The binder covered a patch of β-sheet on a DUF1795 domain-containing protein, along with the surrounding loops and the edge of a helix. This surface offered nonpolar side chains to pack against and glycine-containing loops with exposed backbone. The binder was a helical miniprotein of 67 residues.

Target sequence: MTELRYPSDDFPAPVGVRVVAPERWVPLPHVGLPLALGREVDPGEFNPNVIVTVSRIRAEQTLDDAHAEVLRKLRPMPRLRELDGGEVDVDGLPGRWLEASFKGGGGIVLVQAVRTVVVPRGPVADLVQTTGTCTLTQHPWAAAEIRAVQESLRVDR

Starting binder sequence: FREYDPQSLLKYLLKEFNKYLKIFRDSKDEEEKAKARNQAIIVAIQIDAAHGIPAKPFVDMLDKAQQ

A model of the two together, with the target as the first chain:
Amino acid sequence: MTELRYPSDDFPAPVGVRVVAPERWVPLPHVGLPLALGREVDPGEFNPNVIVTVSRIRAEQTLDDAHAEVLRKLRPMPRLRELDGGEVDVDGLPGRWLEASFKGGGGIVLVQAVRTVVVPRGPVADLVQTTGTCTLTQHPWAAAEIRAVQESLRVDR
Amino acid sequence: FREYDPQSLLKYLLKEFNKYLKIFRDSKDEEEKAKARNQAIIVAIQIDAAHGIPAKPFVDMLDKAQQ
């Protein structure tokens, strides 16, 4: 008889994730997400926010496949404009990033910045994404704060 | 004790979205409407992140609800 364990090398736990919350950034109410944080703002204003996701994927699924899925989901958004993007280092791992604007509904325009990294986990991998969101009006000041949160990401392997 | 699984989470988030959508549609207080719209958007972003369900249909619902 052989004992099987979770977590183990054959059945790894999902990676841990850490971010640094800047001044005025606080945890958001959330369910089913590893991390969600938002910027305190005046009542009635949209809260700029960053969410972090961890998903288990097959080891052969690639960073380019994951990034393509981000684009595929964003392209149908009303008045979508890709603002910037490229390659990025995420805690020593290759990553991709994209920034886009689109109509967010109810009379506002959103800007989203998505960072994607695939973390090898032996027989599987973990897809880690950070999604920062603000309004276009907020973008001149909120973009730097969102980027600081996203750049602070560490992955506990 | 609360049962937690992906389908129960999705049902909860959809319920939250619809709660805020109703406030946005029905409220006569502009600040309350703006808060509800903002919360509905945040919930829609969470639904997309947690379940891979595109945000566009939720955005369309908010646009239809705008008076």

All structures and binding effects described here were computed, and none was measured. Each mutant was made from the best design so far and compared with it, and its replacements were carried forward only where stated.

## Mutant 1: I45V

Ile45, in the binder's second helix, rested against the target's strand residues Ile51 and Thr133. Predicted binding deteriorated after I45V. Valine only grazed those residues and the target's Gln112, which suggested that the shorter side chain reached the sheet less well.

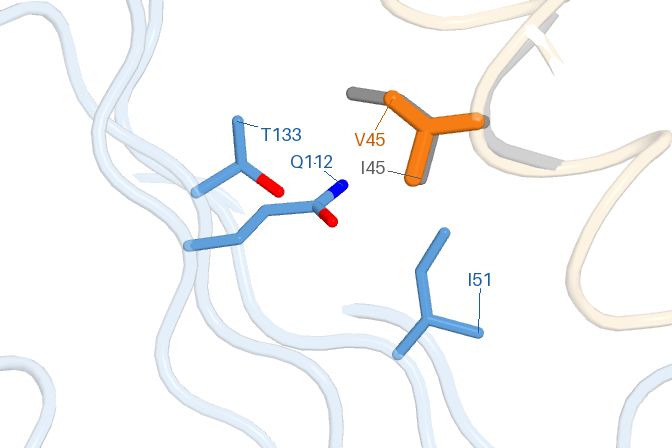
I45V is shown with the old side chain in gray, the new one in orange, and target residues Ile51, Gln112 and Thr133 in blue. Here and below, any dashes link polar atoms that lie close in one sampled model; the text follows the consensus of the predictions, so the two can differ.

## Mutant 2: Q46N and V59Q

The binder's Gln46, in helix 2, lay against target Leu33, and its Val59, in helix 3, against target Gly104. Introducing Q46N and V59Q left predicted affinity about unchanged. Asn46 met the target's His30 and hydrogen-bonded to its Val31 backbone, while Gln59 stayed on Gly104. One loop contact may simply have been traded for another.

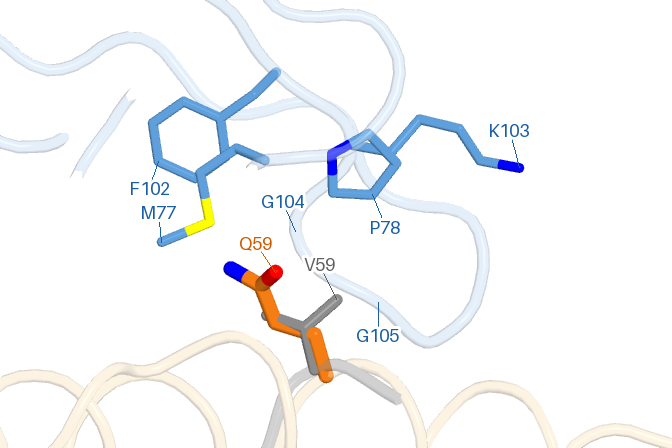
V59Q is shown with target Met77, Pro78 and Phe102 through Gly105.

## Mutant 3: Q39K and A50Q

In binder helix 2, Gln39 and Ala50 only brushed the target's Asn47 and Leu33, respectively. Following Q39K and A50Q, the modelled complex showed much the same binding. Lys39 made no lasting contact, while Gln50 settled against target Gly32 and Leu33, with no evident net benefit.

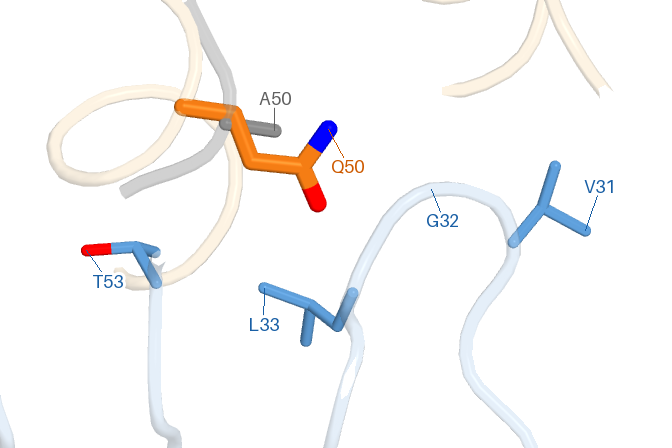
A50Q is shown with target Val31, Gly32, Leu33 and Thr53.

## Mutant 4: R37K and D48Q

Arg37, in binder helix 2, hydrogen-bonded to the target's Gly106 backbone and lay against Gly106 and Ile108. Asp48, in the same helix, formed a salt bridge with target Lys73. With R37K and D48Q, the binder was predicted to bind worse. Lys37 kept the hydrogen bond but lost Ile108, and Gln48 exchanged the salt bridge for a hydrogen bond to target Gln112. Either loss could have been responsible.

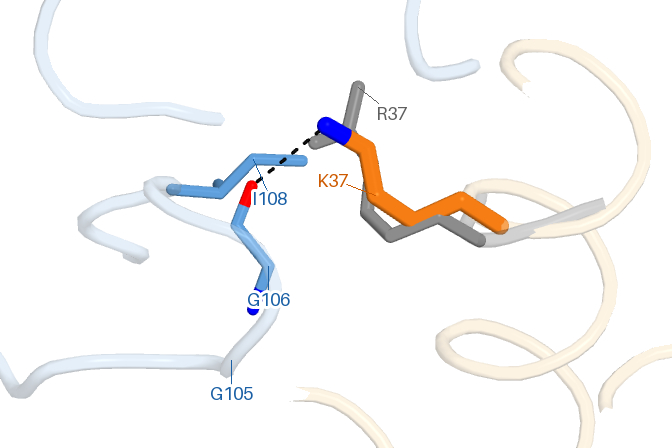
R37K is shown with target Gly105, Gly106 and Ile108.

## Mutant 5: I42Y and A49D

On binder helix 2, Ile42 leaned on target Phe46, and Ala49 skimmed target Leu33, Ile51 and Thr53. Carrying I42Y and A49D, the binder formed a far weaker predicted interaction and could not be placed reliably. A carboxylate beside nonpolar residues or an oversized ring at Phe46 might have been the cause.

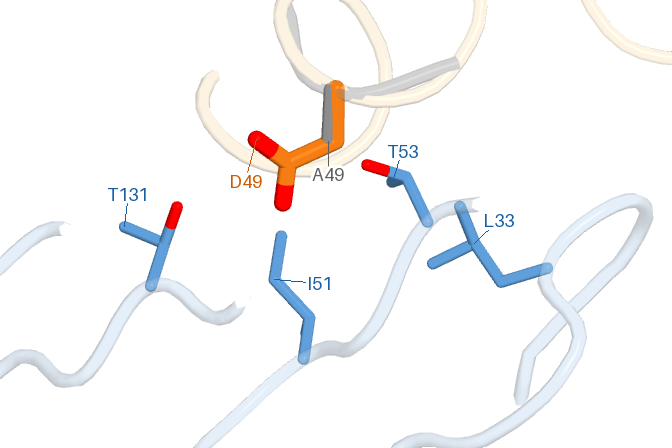
A49D is overlaid on the earlier design's pose, with target Leu33, Ile51, Thr53 and Thr131.

## Mutant 6: A44M

Ala44, in binder helix 2, had no persistent contact with the target. For the binder carrying A44M, computed association was favored over the best design so far, and the replacement was kept. Met44 only grazed target Gly104. Elsewhere, binder Ile41 reached target Leu110, and binder Gln66 hydrogen-bonded to the target's Gly106 backbone. Methionine may have helped its neighbors settle, but its own contact explained little.

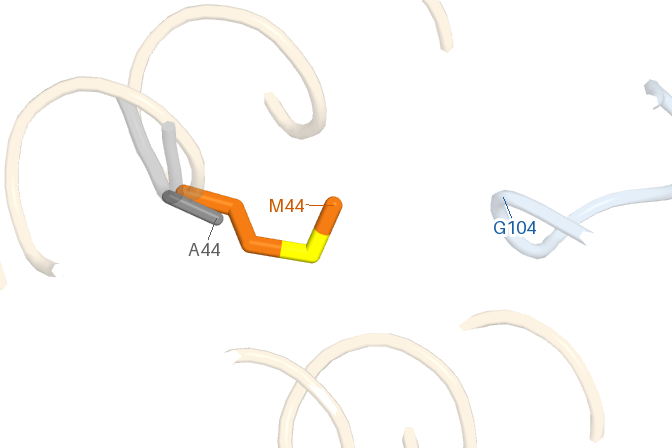
A44M is shown with target Gly104.

## Mutant 7: L9M and I45E

Leu9, in binder helix 1, touched target Val31 and Gly32, while binder Ile45 sat on target Thr133. Predicted binding deteriorated sharply after L9M and I45E, and no dependable bound arrangement emerged. Burying a charge against the sheet seemed a likelier cause than the conservative methionine, although neither was tested alone.

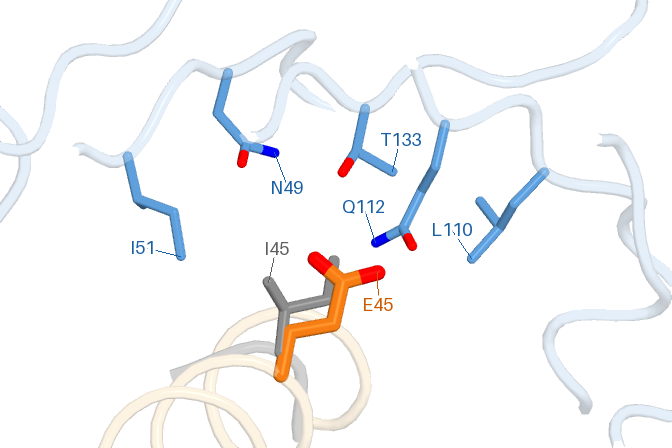
I45E is overlaid on the earlier design's pose, with target Ile51, Leu110, Gln112 and Thr133.

## Mutant 8: R37F and I45H

The binder's Arg37 engaged target Gly106 and Ile108, and its Ile45 met target Thr133. Introducing R37F and I45H greatly decreased predicted affinity and left the binder's position uncertain. Phenylalanine's side chain cannot donate a hydrogen bond, and histidine is more polar than isoleucine, so both were plausible causes.

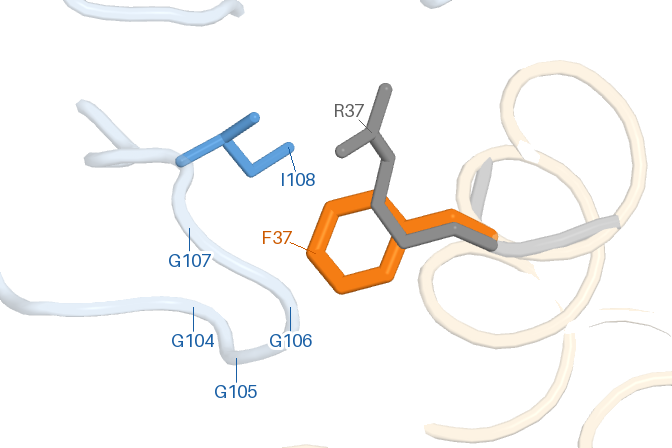
R37F is overlaid on the earlier design's pose, with target Gly104 through Ile108.

## Mutant 9: F24N and Q46K

Phe24, in binder helix 1, covered target Gly106, while binder Gln46 lightly touched target Leu33. Following F24N and Q46K, the modelled complex showed severely impaired binding, with no trustworthy geometry to inspect. Removing the ring may have loosened the interface or the binder's fold, and lysine may have suited the nonpolar surroundings poorly.

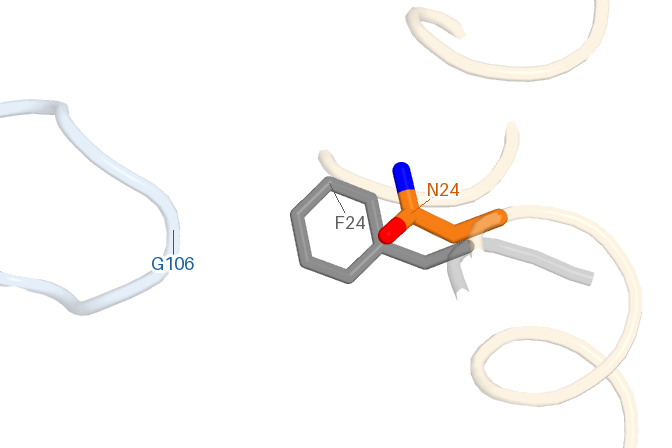
F24N is overlaid on the earlier design's pose, with target Gly106.

## Mutant 10: A55F

Ala55, in binder helix 3, contacted target Met77. With A55F, the binder was expected to bind about as well as before. The ring kept Met77 and also reached the target's Phe102 and Gln112. The contacts did not explain why this extra packing brought no gain.

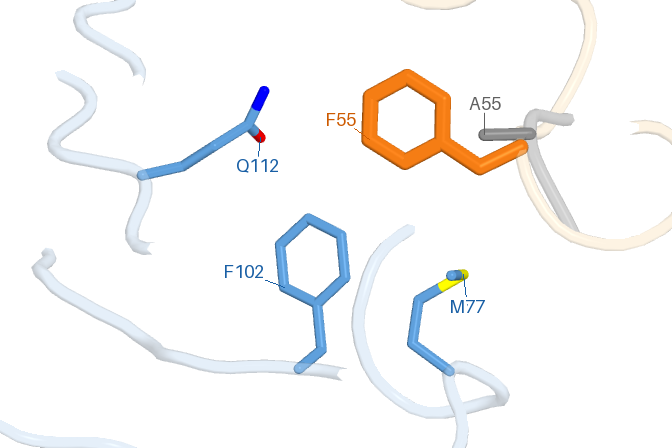
A55F is shown with target Met77, Phe102 and Gln112.

## Mutant 11: N38D

Asn38, in binder helix 2, hydrogen-bonded to the target's backbone at Gly44 and Glu45 and rested on Phe46. Carrying N38D, the binder formed a much weaker predicted interaction. Asp38 stayed on Phe46 and bonded to its backbone instead, while binder Lys35 lost target Pro43. Aspartate has nearly the shape of asparagine but is charged and lacks its donor group, so this loop probably needed the neutral amide.

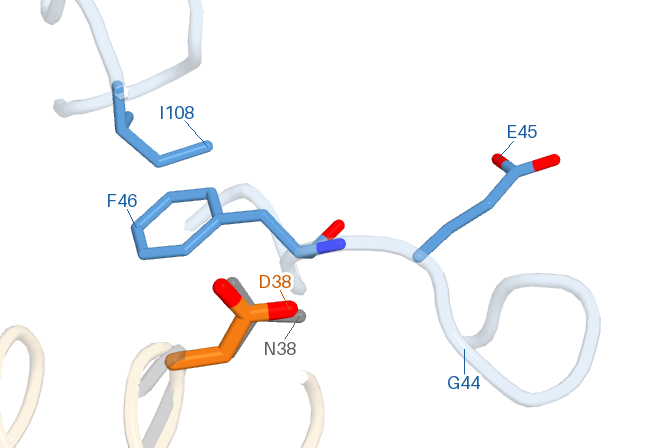
N38D is shown with target Gly44, Glu45, Phe46 and Ile108.

## Mutant 12: R37F

Here only binder Arg37 was replaced, which had bonded to the target's Gly106 backbone and touched Ile108. With R37F, computed association was strongly disfavored relative to the best design so far. The ring lay against target Gly105, Gly106 and Ile108 without a hydrogen bond, and binder Phe24, Ile41 and Leu62 each lost a contact with that stretch. It probably disturbed how the loop was seated. Since R37F was so costly alone, mutant 8 said little about His45.

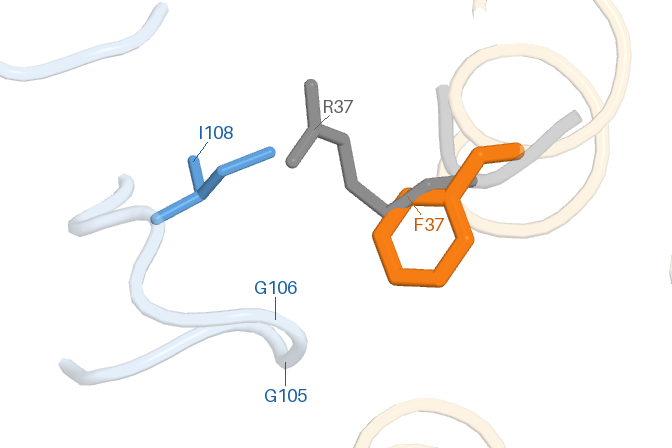
R37F is shown with target Gly105, Gly106 and Ile108.

## Mutant 13: F24T and V59L

The binder's Phe24 lay on target Gly106, and its Val59 on target Pro78 and Gly104. Predicted binding deteriorated after F24T and V59L. Leu59 added target Met77 and Phe102, but Thr24 made no stable contact, and binder Arg37, Ile41 and Leu62 lost interactions around the glycine-rich loop. Both mutants lacking Phe24 fared poorly, hinting that the ring supported this region, though neither isolated it.

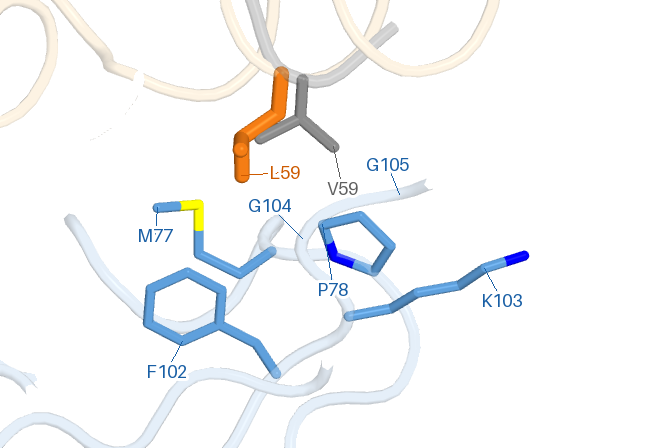
V59L is shown with target Met77, Pro78 and Phe102 through Gly105.

## Mutant 14: I41L and M44A

In binder helix 2, Ile41 touched target Phe46, Ile108 and Leu110, and Met44 brushed target Gly104. With I41L and M44A, the binder ended up with poorer predicted binding. Leu41 exchanged Phe46 for Gly104, Ala44 had no lasting contact, and binder Gln66 lost its hydrogen bond. Undoing the favorable A44M could have accounted for the decline, leaving leucine's effect uncertain.

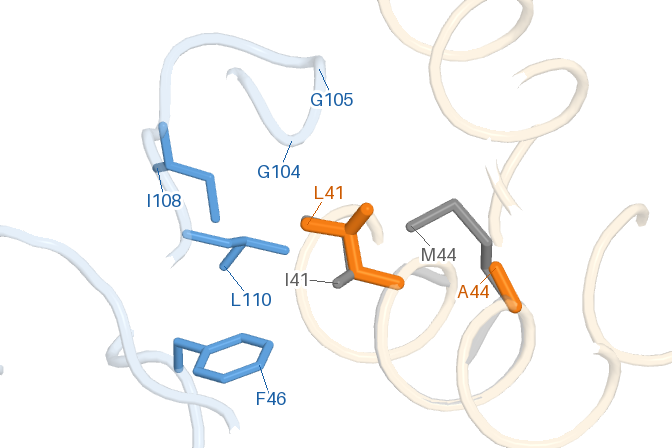
I41L and M44A are shown with target Phe46, Gly104, Ile108 and Leu110.

## Mutant 15: Y12I

Tyr12, in binder helix 1, did not consistently touch the target. Carrying Y12I, the binder formed a predicted interaction that roughly matched that of the best design so far. Ile12 was no more engaged, suggesting that this position contributed little to the interface.

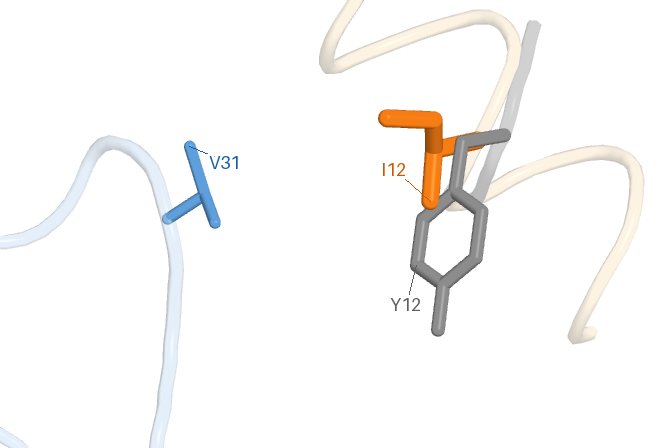
Y12I is shown with target Val31.

## Mutant 16: D5Y

Asp5, in the binder's N-terminal loop, had no regular partner on the target. For the binder carrying D5Y, computed association was favored over the best design so far, and the replacement was carried forward. Tyr5 nestled against target Leu33, Pro34 and Thr53 and hydrogen-bonded to the target's Val54 backbone. A ring for packing and a hydroxyl for the strand backbone likely anchored the loop.

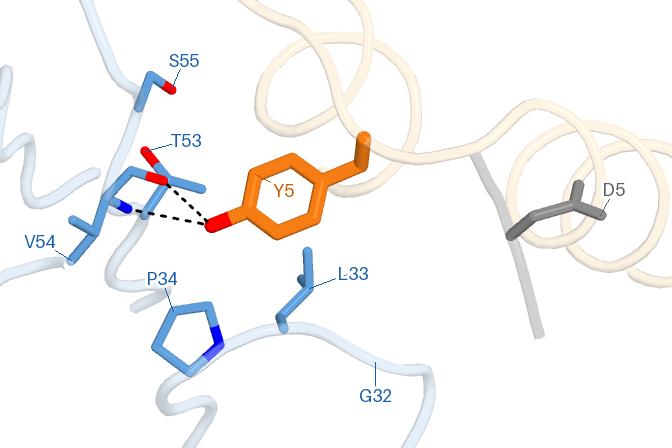
D5Y is shown with the old binder laid onto the new pose, beside target Leu33, Pro34, Thr53 and Val54.

## Mutant 17: Q66N

Gln66, near the binder's C-terminus, touched target Gly106 and hydrogen-bonded to its backbone. Introducing Q66N left predicted affinity essentially unchanged. The shorter Asn66 kept the packing without the bond, and binder Arg2 gained contact with target Leu127. The bond was apparently dispensable, or its loss was offset.

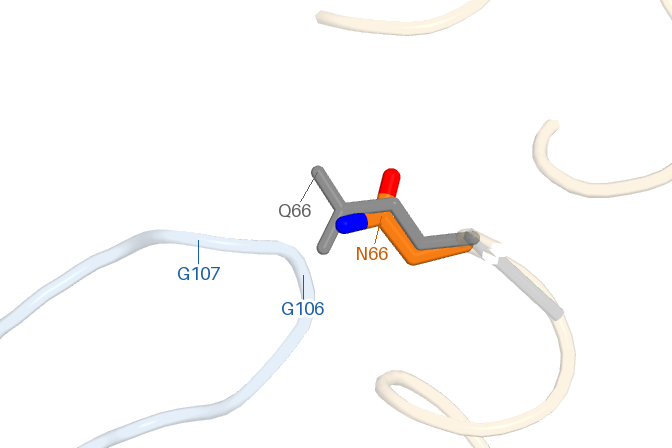
Q66N is shown with target Gly106 and Gly107.

## Mutant 18: E31L and A55M

Glu31, in binder helix 2, just reached target Pro43, and binder Ala55 rested on target Met77. Following E31L and A55M, the modelled complex showed improved binding, and both were kept. Leu31 sat against Pro43, while Met55 spanned target Met77 and Phe102. Either nonpolar contact could have helped, although Phe55 had also reached Phe102 without benefit.

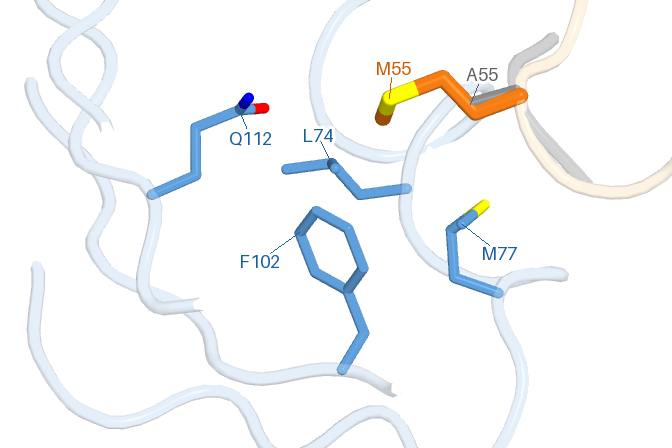
A55M is shown with target Leu74, Met77, Phe102 and Gln112.

## What the predictions favored

The best design overall combined D5Y, E31L, A44M and A55M. It ranked far above the start in predicted binding, and its interface was modelled with confidence.

Final binder sequence: FREYYPQSLLKYLLKEFNKYLKIFRDSKDELEKAKARNQAIIVMIQIDAAHGIPMKPFVDMLDKAQQ

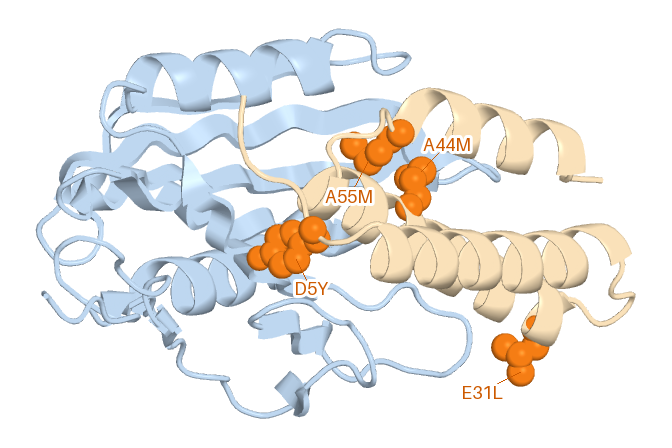
The whole final complex is shown with the target in pale blue, the binder in pale orange and the side chains that differ from the start as orange spheres.

Binder helix 2 carried the center of the interface. There, single replacements showed that the predictions favored arginine at position 37 beside the target's glycine-rich loop, a neutral amide at 38 for the backbone of target Gly44 and Glu45, and isoleucine over valine at 45 against the sheet. The binder's Ile41 and Ile42 on target Phe46, Phe24 on target Gly106 and Asp48 opposite target Lys73 also looked worth preserving, though each was changed only in a pair.

Around that center, the predictions favored tyrosine at binder position 5, methionine at 44, and leucine at 31 together with methionine at 55. In the final model, the binder's first three residues also lay along the target, with Glu3 pairing with the backbone of target Arg56. Binder positions 12 and 66 tolerated the replacements tried.

The clearest things to avoid were phenylalanine at binder position 37 and aspartate at 38. Mutants that put a charge at 45, 46 or 49, facing the largely nonpolar patch around target Leu33 and Ile51, were also predicted to bind far worse, though each carried a second replacement. Overall, the predictions favored nonpolar side chains fitted to the sheet and its rim, with hydrogen-bond donors facing the target's exposed backbone.